# Fitting an antibody to the ENTH domain of Tepsin

How do you grip a surface where exposed hydrophobic side chains lie among charged ones? Covering the oily parts is favorable, but each polar group buried along with them gives up water and needs a new partner. That was the problem posed by the ENTH domain of mouse Tepsin, an accessory subunit of the AP-4 complex.

The target sequence: RDRLSFLHRLPILLKGTSDDSIPCPGYLFEEIAKISHESLGSSQCLLEYLLNRLDSSSGHVKLKVLKILLYLCGHGSSSFLLILRRNSALIQEATAFSGPPDPLHGNSLYQKVRAAAQDLGSTLFSDAVPQPPS

The starting antibody Fv: VH: QVQLVQSGAEVKKPGSSVKVSCKASGGTDSLYGLSWVRQAPGQGLEYLGWIYPYDGVAKYNEKFKGRVTITADKSTSTAYMELSSLRSEDTAVYYCARDDEDSAAAGSFEYWGQGTMVTVSS VL: DVVMTQSPLSLPVTLGQPASISCRSSQSVLLSANFSLLYWFQQRPGQSPRRLIYKASNRDSGVPDRFSGSGSGTDFTLKISRVEAEDVGVYYCMQAFRTPPTFGQGTKLEIK

Predicted complex (target, then binder):
């Protein structure tokens, strides 16, 4: 039931994690956060999707996923945050993301991905974690 | 460098509508959110709403729902804010403001237009 | 809505002296351990607002280094290390953690 309901949400997730330099728009962050509040099963499906995109994707996709995950730390459900804390290995790998210099921009994208991953890691395991919205 | 140029000042009667334009220079600004903020004389700043010009999705401050409509024409890099059923308390300077690239914020207002004075008087 | 409260609302300062403006939010605006979605704007007389500080402590390009932001969560401060004549105006804090973004009442800085 939750898997079928989640599959109907794939278009917004594909749009928010597209393999290009177009940033995920803020209204999609809000829509994605709503998925995490629907059920534990929806949170599990959402995390599985986002981690798969983080693992098998370009630096653009990695950056978008990391920004979405950071947004979910402040705006997502407590169930989602709990599951995310238990599944941090790919976040740790992203702190070392690198590759050959981009001919036009050098290492800028790699640096952005590493910074986002470090920020997310600090947020997940810091005493300063934001209180969830009521 | 981004410049936001707004339409000229307007004087309106109560009950009418006003439509203010905001044109962005510098090309492909459709990928950055654009907000509308107003300031009554001698008072602070108040958010009206926001649009993502690339796909036209808009959000509004609930305080103004039903009275404010925000649209964009990405081919001309121009956004519009229309406020209907005007009252004297709607007298204010209306600003457009463009966000930076960080979409996690509800609005970041990196660049501002020059403002459009709207006066509502009988 | 998140209520933003500034203190003081009126700030007369002697030229060359420091100035400090406080901003408190009714809820935490912390997004990450490293930043809060808190912004500072300057509005000089007769002008549009100008963003000075983003994410609590980051100066925008072209903003003099005498301006600094600090704080996290609910308590924030804008400091001007040495006030200059061009710093006269109204300063606003704003939160962008929750929709709608909301502003403080403004602090009017004047040279006495």
């Amino acid at each position: 039931r939750d898997r079928l309901s989640f599959l109907h949400r794939l278009p917004i997730l594909l749009k928010g994690t597209s393999d290009d330099s177009i940033p995920c728009p803020g209204y999609l962050f809000e829509e994605i956060a709503k998925i995490s509040h629907e059920s534990l099963g929806s949170s599990q499906c959402l995390l599985e999707y986002l981690l798969n995109r983080l693992d098998s994707s370009s630096g653009h996709v990695k950056l978008k996923v990391l920004k979405i995950l950071l947004y979910l730390c402040g705006h997502g459900s407590s169930s989602f945050l709990l599951i995310l804390r238990r599944n941090s290995a790919l976040i740790q790998e992203a702190t070392a993301f690198s590759g050959p210099p981009d001919p036009l921009h050098g290492n800028s994208l790699y640096q952005k991905v590493r910074a986002a991953a470090q920020d997310l890691g600090s947020t997940l395991f810091s005493d300063a974690v934001p209180q969830p919205p009521s | 460098q981004v410049q936001l140029v707004q339409s000229g000042a307007e004087v309106k009667k109560p009950g009418s509508s006003v439509k203010v334009s905001c044109k962005a220079s510098g090309g492909t600004d459709s990928l950055y959110g654009l907000s509308w903020v107003r300031q009554a004389p001698g008072q602070g700043l108040e958010y009206l709403g926001w649009i993502y010009p690339y796909d036209g999705v808009a959000k509004y401050n609930e305080k103004f729902k039903g009275r404010v409509t925000i649209t964009a024409d990405k081919s001309t890099s121009t956004a519009y804010m229309e406020l209907s059923s005007l009252r004297s308390e709607d007298t204010a300077v209306y600003y457009c403001a463009r966000d930076d690239e960080d979409s996690a914020a509800a609005g970041s207002f990196e660049y501002w237009g020059q403002g459009t004075m709207v006066t509502v008087s009988s | 809505d998140v209520v933003m409260t500034q203190s003081p609302l009126s700030l007369p300062v002697t030229l060359g002296q420091p100035a400090s403006i406080s901003c408190r939010s009714s809820q935490s605006v912390l997004l990450s351990a490293n930043f809060s979605l808190l912004y500072w704007f300057q509005q000089r007389p007769g002008q549009s607002p100008r963003r000075l500080i983003y994410k609590a402590s980051n100066r925008d390009s072209g903003v003099p280094d005498r301006f600094s932001g600090s704080g996290s969560g609910t308590d924030f401060t804008l400091k001007i290390s040495r006030v200059e004549a061009e710093d006269v105006g109204v300063y606003y804090c704003m939160q962008a953690f929750r929709t709608p973004p909301t502003f403080g009442q403004g602090t009017k800085l004047e040279i006495k």

Nothing here was measured; every structure and outcome was a computed prediction. Binder residues carry HC or LC, for heavy or light chain, and those without a prefix belong to the target. Numbering runs sequentially along each chain. Each trial was built on and compared with the best design so far, which we will call the reference.

## Trial 1: HC L31D, HC Y54R, LC N34R

At the outset, HC Leu31 rested on Ile22 in a target loop, and HC Tyr54 grazed it. LC Asn34, in CDR-L1, hydrogen-bonded to Asp119 on a helix. The variant was predicted to bind more tightly and became the reference.

Both new HC residues lay against Ile22. LC Arg34 hydrogen-bonded to Gln118 and, through its backbone, to Asp119, while HC Glu101 gained a salt bridge to Lys112. A long cation plausibly suited the surroundings of Asp119, though no edit was tested alone.

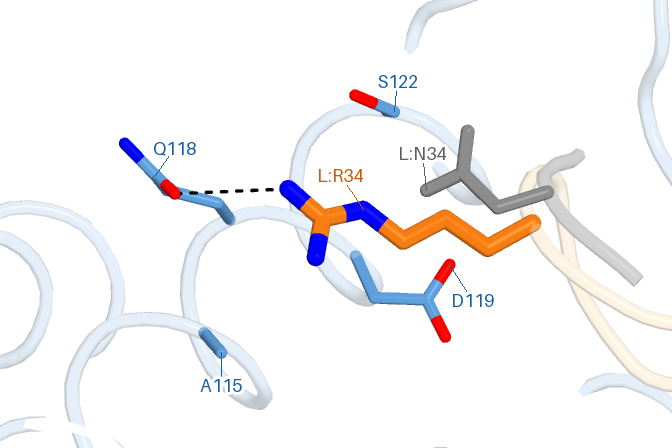
LC N34R near Gln118 and Asp119, with the old side chain gray, the new one orange and target residues blue. The close-ups each come from a single predicted structure, whose polar contacts are dashed; the text counts only contacts that most of the models share.

## Trial 2: HC A104I, HC A105G, HC A106G

In CDR-H3, HC Ala104 touched Tyr71, HC Ala105 touched Glu30, and HC Ala106 had no lasting partner. These edits were predicted to be neutral and were not kept.

HC Ile104 spread across Phe29, Lys67, Leu70 and Tyr71, while the glycines contributed little contact. Perhaps the flexibility of consecutive glycines offset the extra packing.

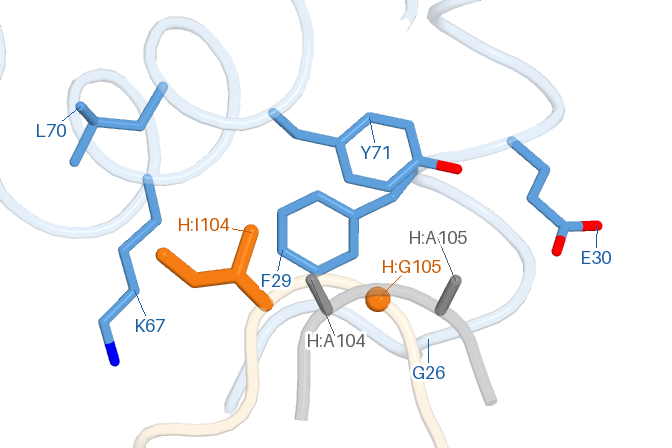
HC A104I and HC A105G beside Phe29, Glu30, Leu70 and Tyr71.

## Trial 3: HC A105Q, LC L30V, LC R34V

HC Ala105 sat against Glu30, LC Leu30 against Pro130, and LC Arg34 held Gln118 and Asp119. This combination ranked far lower and was dropped.

The binder could not be placed reliably on the target, so there were no trustworthy contacts to explain the loss.

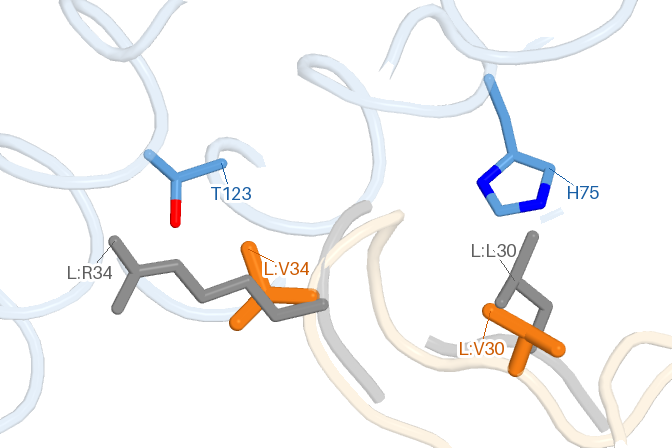
LC R34V and LC L30V with His75 and Thr123, the old binder laid onto the new pose.

## Trial 4: HC G33D, HC A104I

HC Gly33, in CDR-H1, made no consistent contact, and HC Ala104 reached only Tyr71. The pair came out ahead in the prediction and was carried forward.

HC Asp33 hydrogen-bonded to the backbone of Gly26, HC Ile104 again covered the patch around Phe29 and Leu70, and HC Asp102 gained a salt bridge to Lys112. Why did this differ from trial 2? The new hydrogen bond may have helped, or isoleucine may have needed the stiffer alanines beside it.

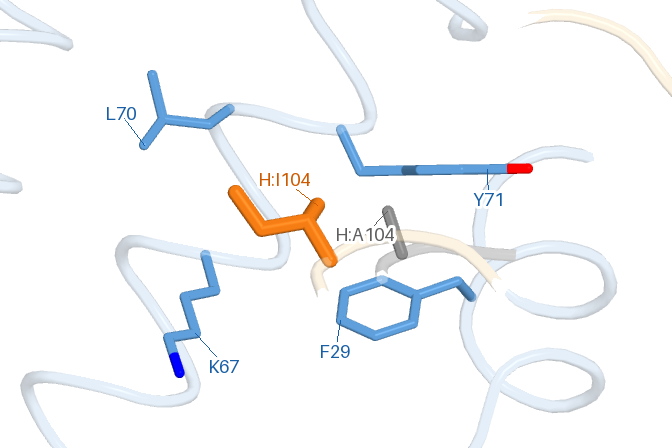
HC A104I among Phe29, Lys67, Leu70 and Tyr71.

## Trial 5: HC D31Y, HC S103Y, LC S32R

HC Asp31 leaned on Ile22, HC Ser103 brushed Phe29, and LC Ser32 hydrogen-bonded to Asp119. The edits were predicted to impair binding severely, so the reference stood.

The tyrosines found little new to touch, and LC Arg32 bonded instead to the backbones of Cys73 and Val129. HC Asp33 lost Gly26, HC Asp102 lost Lys112, and HC Ile104 lost Phe29. The added bulk probably disturbed the wider fit.

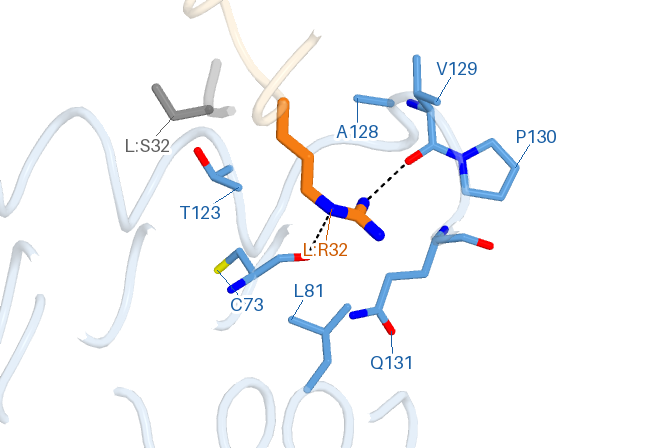
LC S32R near Cys73, Thr123 and Val129.

## Trial 6: HC Y32R, HC A105Y, LC R98F

HC Tyr32 lay on Pro23, HC Ala105 now on Tyr71, and LC Arg98, in CDR-L3, on Pro133. The variant came out far behind in the prediction and was set aside.

HC Arg32 kept Pro23, HC Tyr105 added a hydrogen bond to His75, and LC Phe98 covered Pro132 and Pro133. However, HC Asp102 let go of Lys112, and LC Ser32 and LC Ala33 lost their bonds to Asp119. Those polar links may have been worth more than the gains.

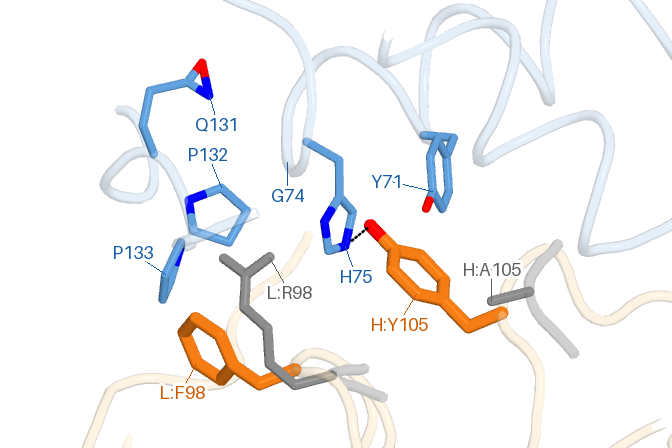
HC A105Y and LC R98F with Tyr71, His75, Pro132 and Pro133.

## Trial 7: HC S30T, LC A33P, LC R98Q

HC Ser30 had no stable partner, LC Ala33 bonded through its backbone to Asp119 and Thr123, and LC Arg98 met Pro133. The design ranked about level, leaving the reference unchanged.

HC Thr30 stayed unengaged, and LC Gln98 only skimmed Pro133. LC Pro33, lacking an amide hydrogen, still rested on Ser122 and Thr123 but without the backbone bonds. A new salt bridge from LC Arg34 to Asp119 may have compensated.

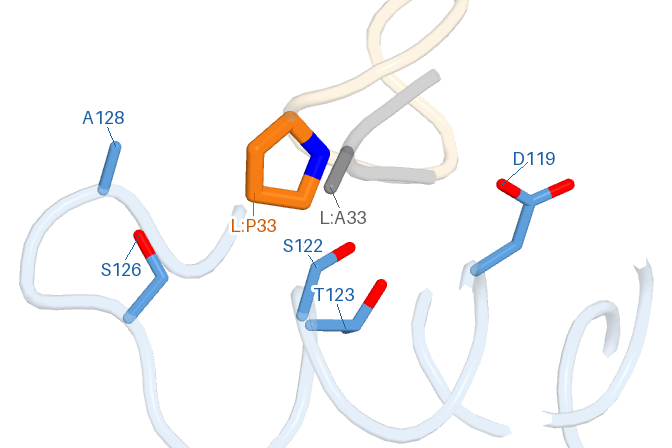
LC A33P beside Asp119, Ser122 and Thr123.

## Trial 8: HC D55M, LC R34N

HC Asp55, in CDR-H2, paired with Lys15 and hydrogen-bonded to Tyr27, while LC Arg34 spanned Gln118 and Asp119. This variant was predicted to bind more weakly and was discarded.

HC Met55 hardly reached either former partner, and LC Asn34 held only Asp119. Methionine could not replace a carboxylate's charge pairing, a likely cost, although either edit could have been responsible.

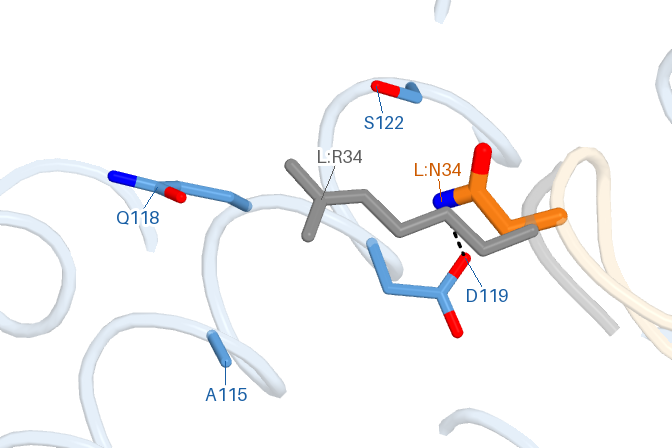
LC R34N near Gln118, Asp119 and Ser122.

## Trial 9: HC D31L, HC Y52M

HC Asp31 contacted Ile22, and HC Tyr52 lay across Pro25 and Tyr27. The predicted effect was neutral, and neither edit was retained.

HC Leu31 and HC Met52 kept those same partners. This suggested that the two positions mainly supplied packing surface, which different side chains could provide.

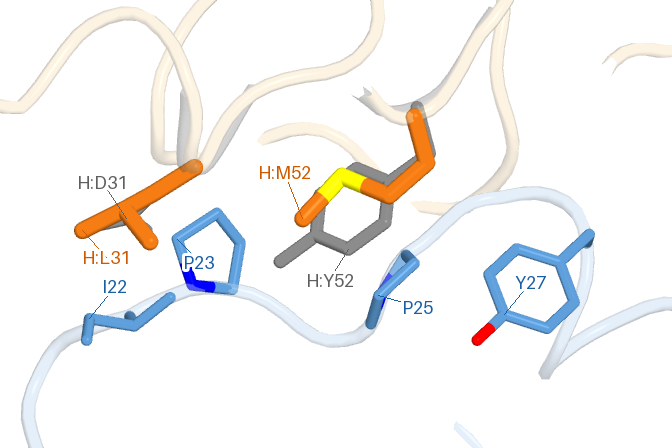
HC Y52M and HC D31L along Ile22, Pro25 and Tyr27.

## Trial 10: HC Y52N, LC F97Y

HC Tyr52 covered Pro25 and Tyr27, while LC Phe97 covered Gly74 and His75. The pair ranked lower, and the reference held.

LC Tyr97 hydrogen-bonded to the backbone of Gly74. HC Asn52 kept Pro25 but lost Tyr27, and HC Lys59 lost its salt bridge to Glu30. Unlike methionine, asparagine may have been too short and polar for Tyr27, though its effect was not isolated.

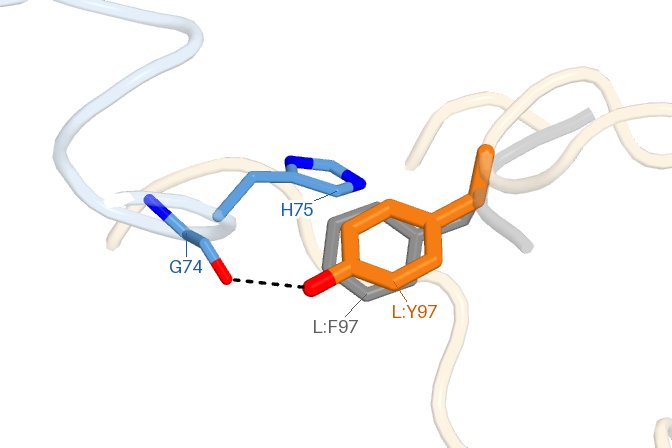
LC F97Y next to Gly74 and His75.

## Trial 11: HC D102M, LC L31W

HC Asp102 formed salt bridges with Lys67 and Lys112, and LC Leu31 nestled against Leu70 and Tyr71. These edits were predicted to be strongly deleterious and went no further.

HC Met102 touched Leu63 and Lys112 without balancing any charge. LC Trp31 extended to Gly74 and His75, while HC Ile104 came off Phe29 and Tyr71. Lost charge pairing, crowding by the indole, or both could account for this.

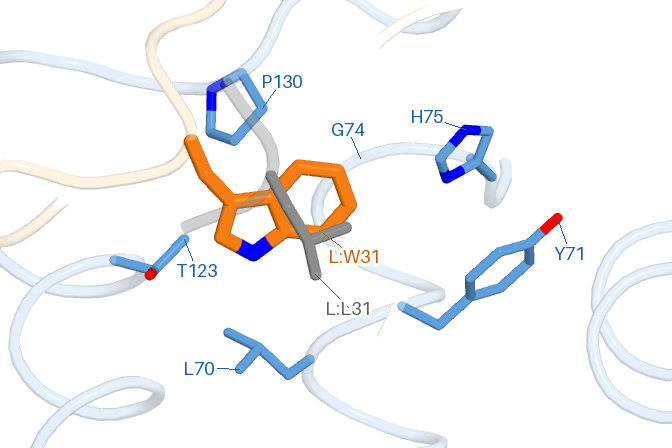
LC L31W with Leu70, Tyr71, Gly74 and His75.

## Trial 12: LC R34D, LC F97Y

LC Arg34 engaged Gln118 and Asp119, and LC Phe97 sat over Gly74 and His75. The variant probably ranked lower, though with some doubt, and was not adopted.

LC Tyr97 behaved as in trial 10. LC Asp34 lost Gln118 and put a negative charge close to Asp119, making repulsion a reasonable suspect.

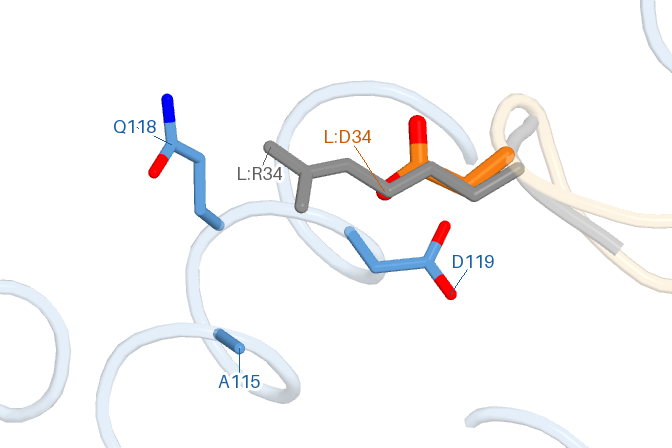
LC R34D near Ala115, Gln118 and Asp119.

## Trial 13: HC A105G, LC F35T

HC Ala105 rested on Tyr71, and LC Phe35 made only glancing contact with Asp119. Together the edits were predicted to improve binding, giving a new reference.

LC Thr35 hydrogen-bonded to Asp119, and LC Arg34 shifted a hydrogen bond from Gln118 to Ser122. HC Gly105 just brushed Gly26, Phe29 and Tyr71. A hydroxyl likely suited the carboxylate better than a phenyl ring did, though the glycine may also have eased the fit.

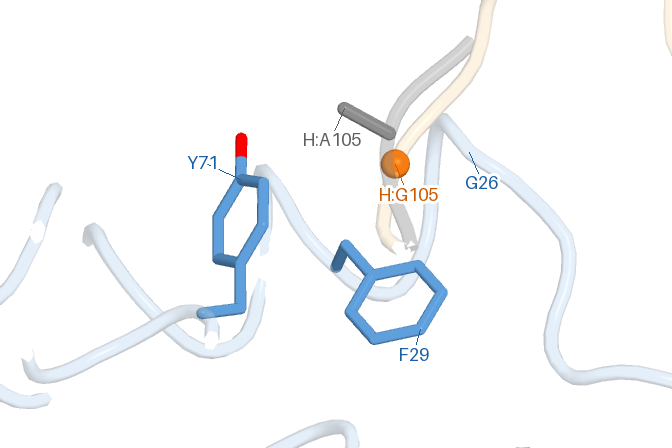
HC A105G beside Gly26, Phe29 and Tyr71.

## Trial 14: HC G105Y, LC R34N

HC Gly105 scarcely met the target, whereas LC Arg34 contacted Gln118, Asp119 and Ser122. This design came out behind in the prediction and was not kept.

HC Tyr105 pressed against Gly26, Phe29 and Tyr71 and bonded to Glu30, but HC Ile104 lost Phe29 and Leu70. LC Asn34 retained only Asp119. The ring may have displaced its neighbor, and asparagine's shorter reach may have added to the cost.

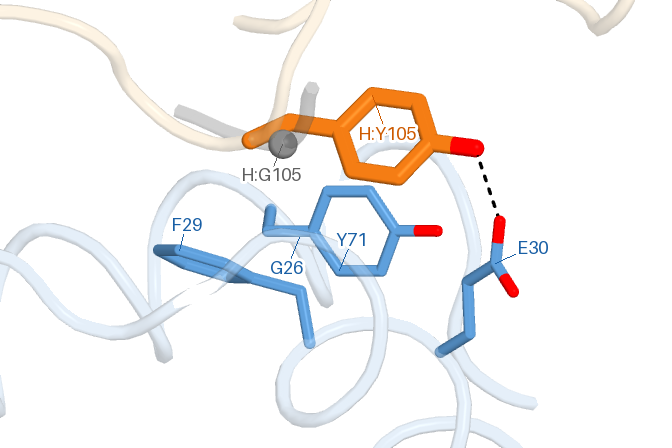
HC G105Y among Gly26, Phe29, Glu30 and Tyr71.

## What this target wanted from a binder

The best design came from trial 13 and ranked far higher than the start. It carried HC L31D, G33D, Y54R, A104I and A105G, with LC N34R and F35T.

Its sequence: VH: QVQLVQSGAEVKKPGSSVKVSCKASGGTDSDYDLSWVRQAPGQGLEYLGWIYPRDGVAKYNEKFKGRVTITADKSTSTAYMELSSLRSEDTAVYYCARDDEDSIGAGSFEYWGQGTMVTVSS VL: DVVMTQSPLSLPVTLGQPASISCRSSQSVLLSARTSLLYWFQQRPGQSPRRLIYKASNRDSGVPDRFSGSGSGTDFTLKISRVEAEDVGVYYCMQAFRTPPTFGQGTKLEIK

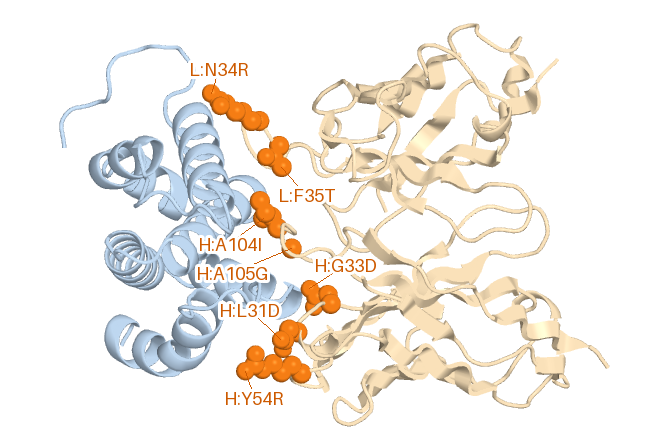
The final complex, with the target pale blue, the binder pale orange and side chains that differ from the start as orange spheres.

So what should we take away? Edits always came in groups, so lessons about single positions remain inferences. The predictions favored hydrophobic packing at the center: HC Ile104 and LC Leu31 on Leu70 and Tyr71, LC Phe97 on Gly74 and His75, and HC Trp50, HC Tyr52 and HC Val57 around Tyr27. Methionine appeared acceptable at HC 52, as did leucine at HC 31.

Around that packing, they favored matched polar partners. Acidic HC Asp55 faced Lys15, HC Glu101 and HC Asp102 faced Lys112, HC Lys59 faced Glu30, and HC Asp33 met the backbone of Gly26. Asp119 was served by the small hydroxyl residues LC Ser32 and LC Thr35, with the long, basic LC Arg34 alongside.

The predictions disfavored variants that removed the acids at HC 55 or 102, replaced LC Arg34, put asparagine at HC 52, or added bulk at HC 105, LC 31 or LC 32. Larger side chains often found new contacts, but those designs tended to fall behind when existing contacts were lost in exchange.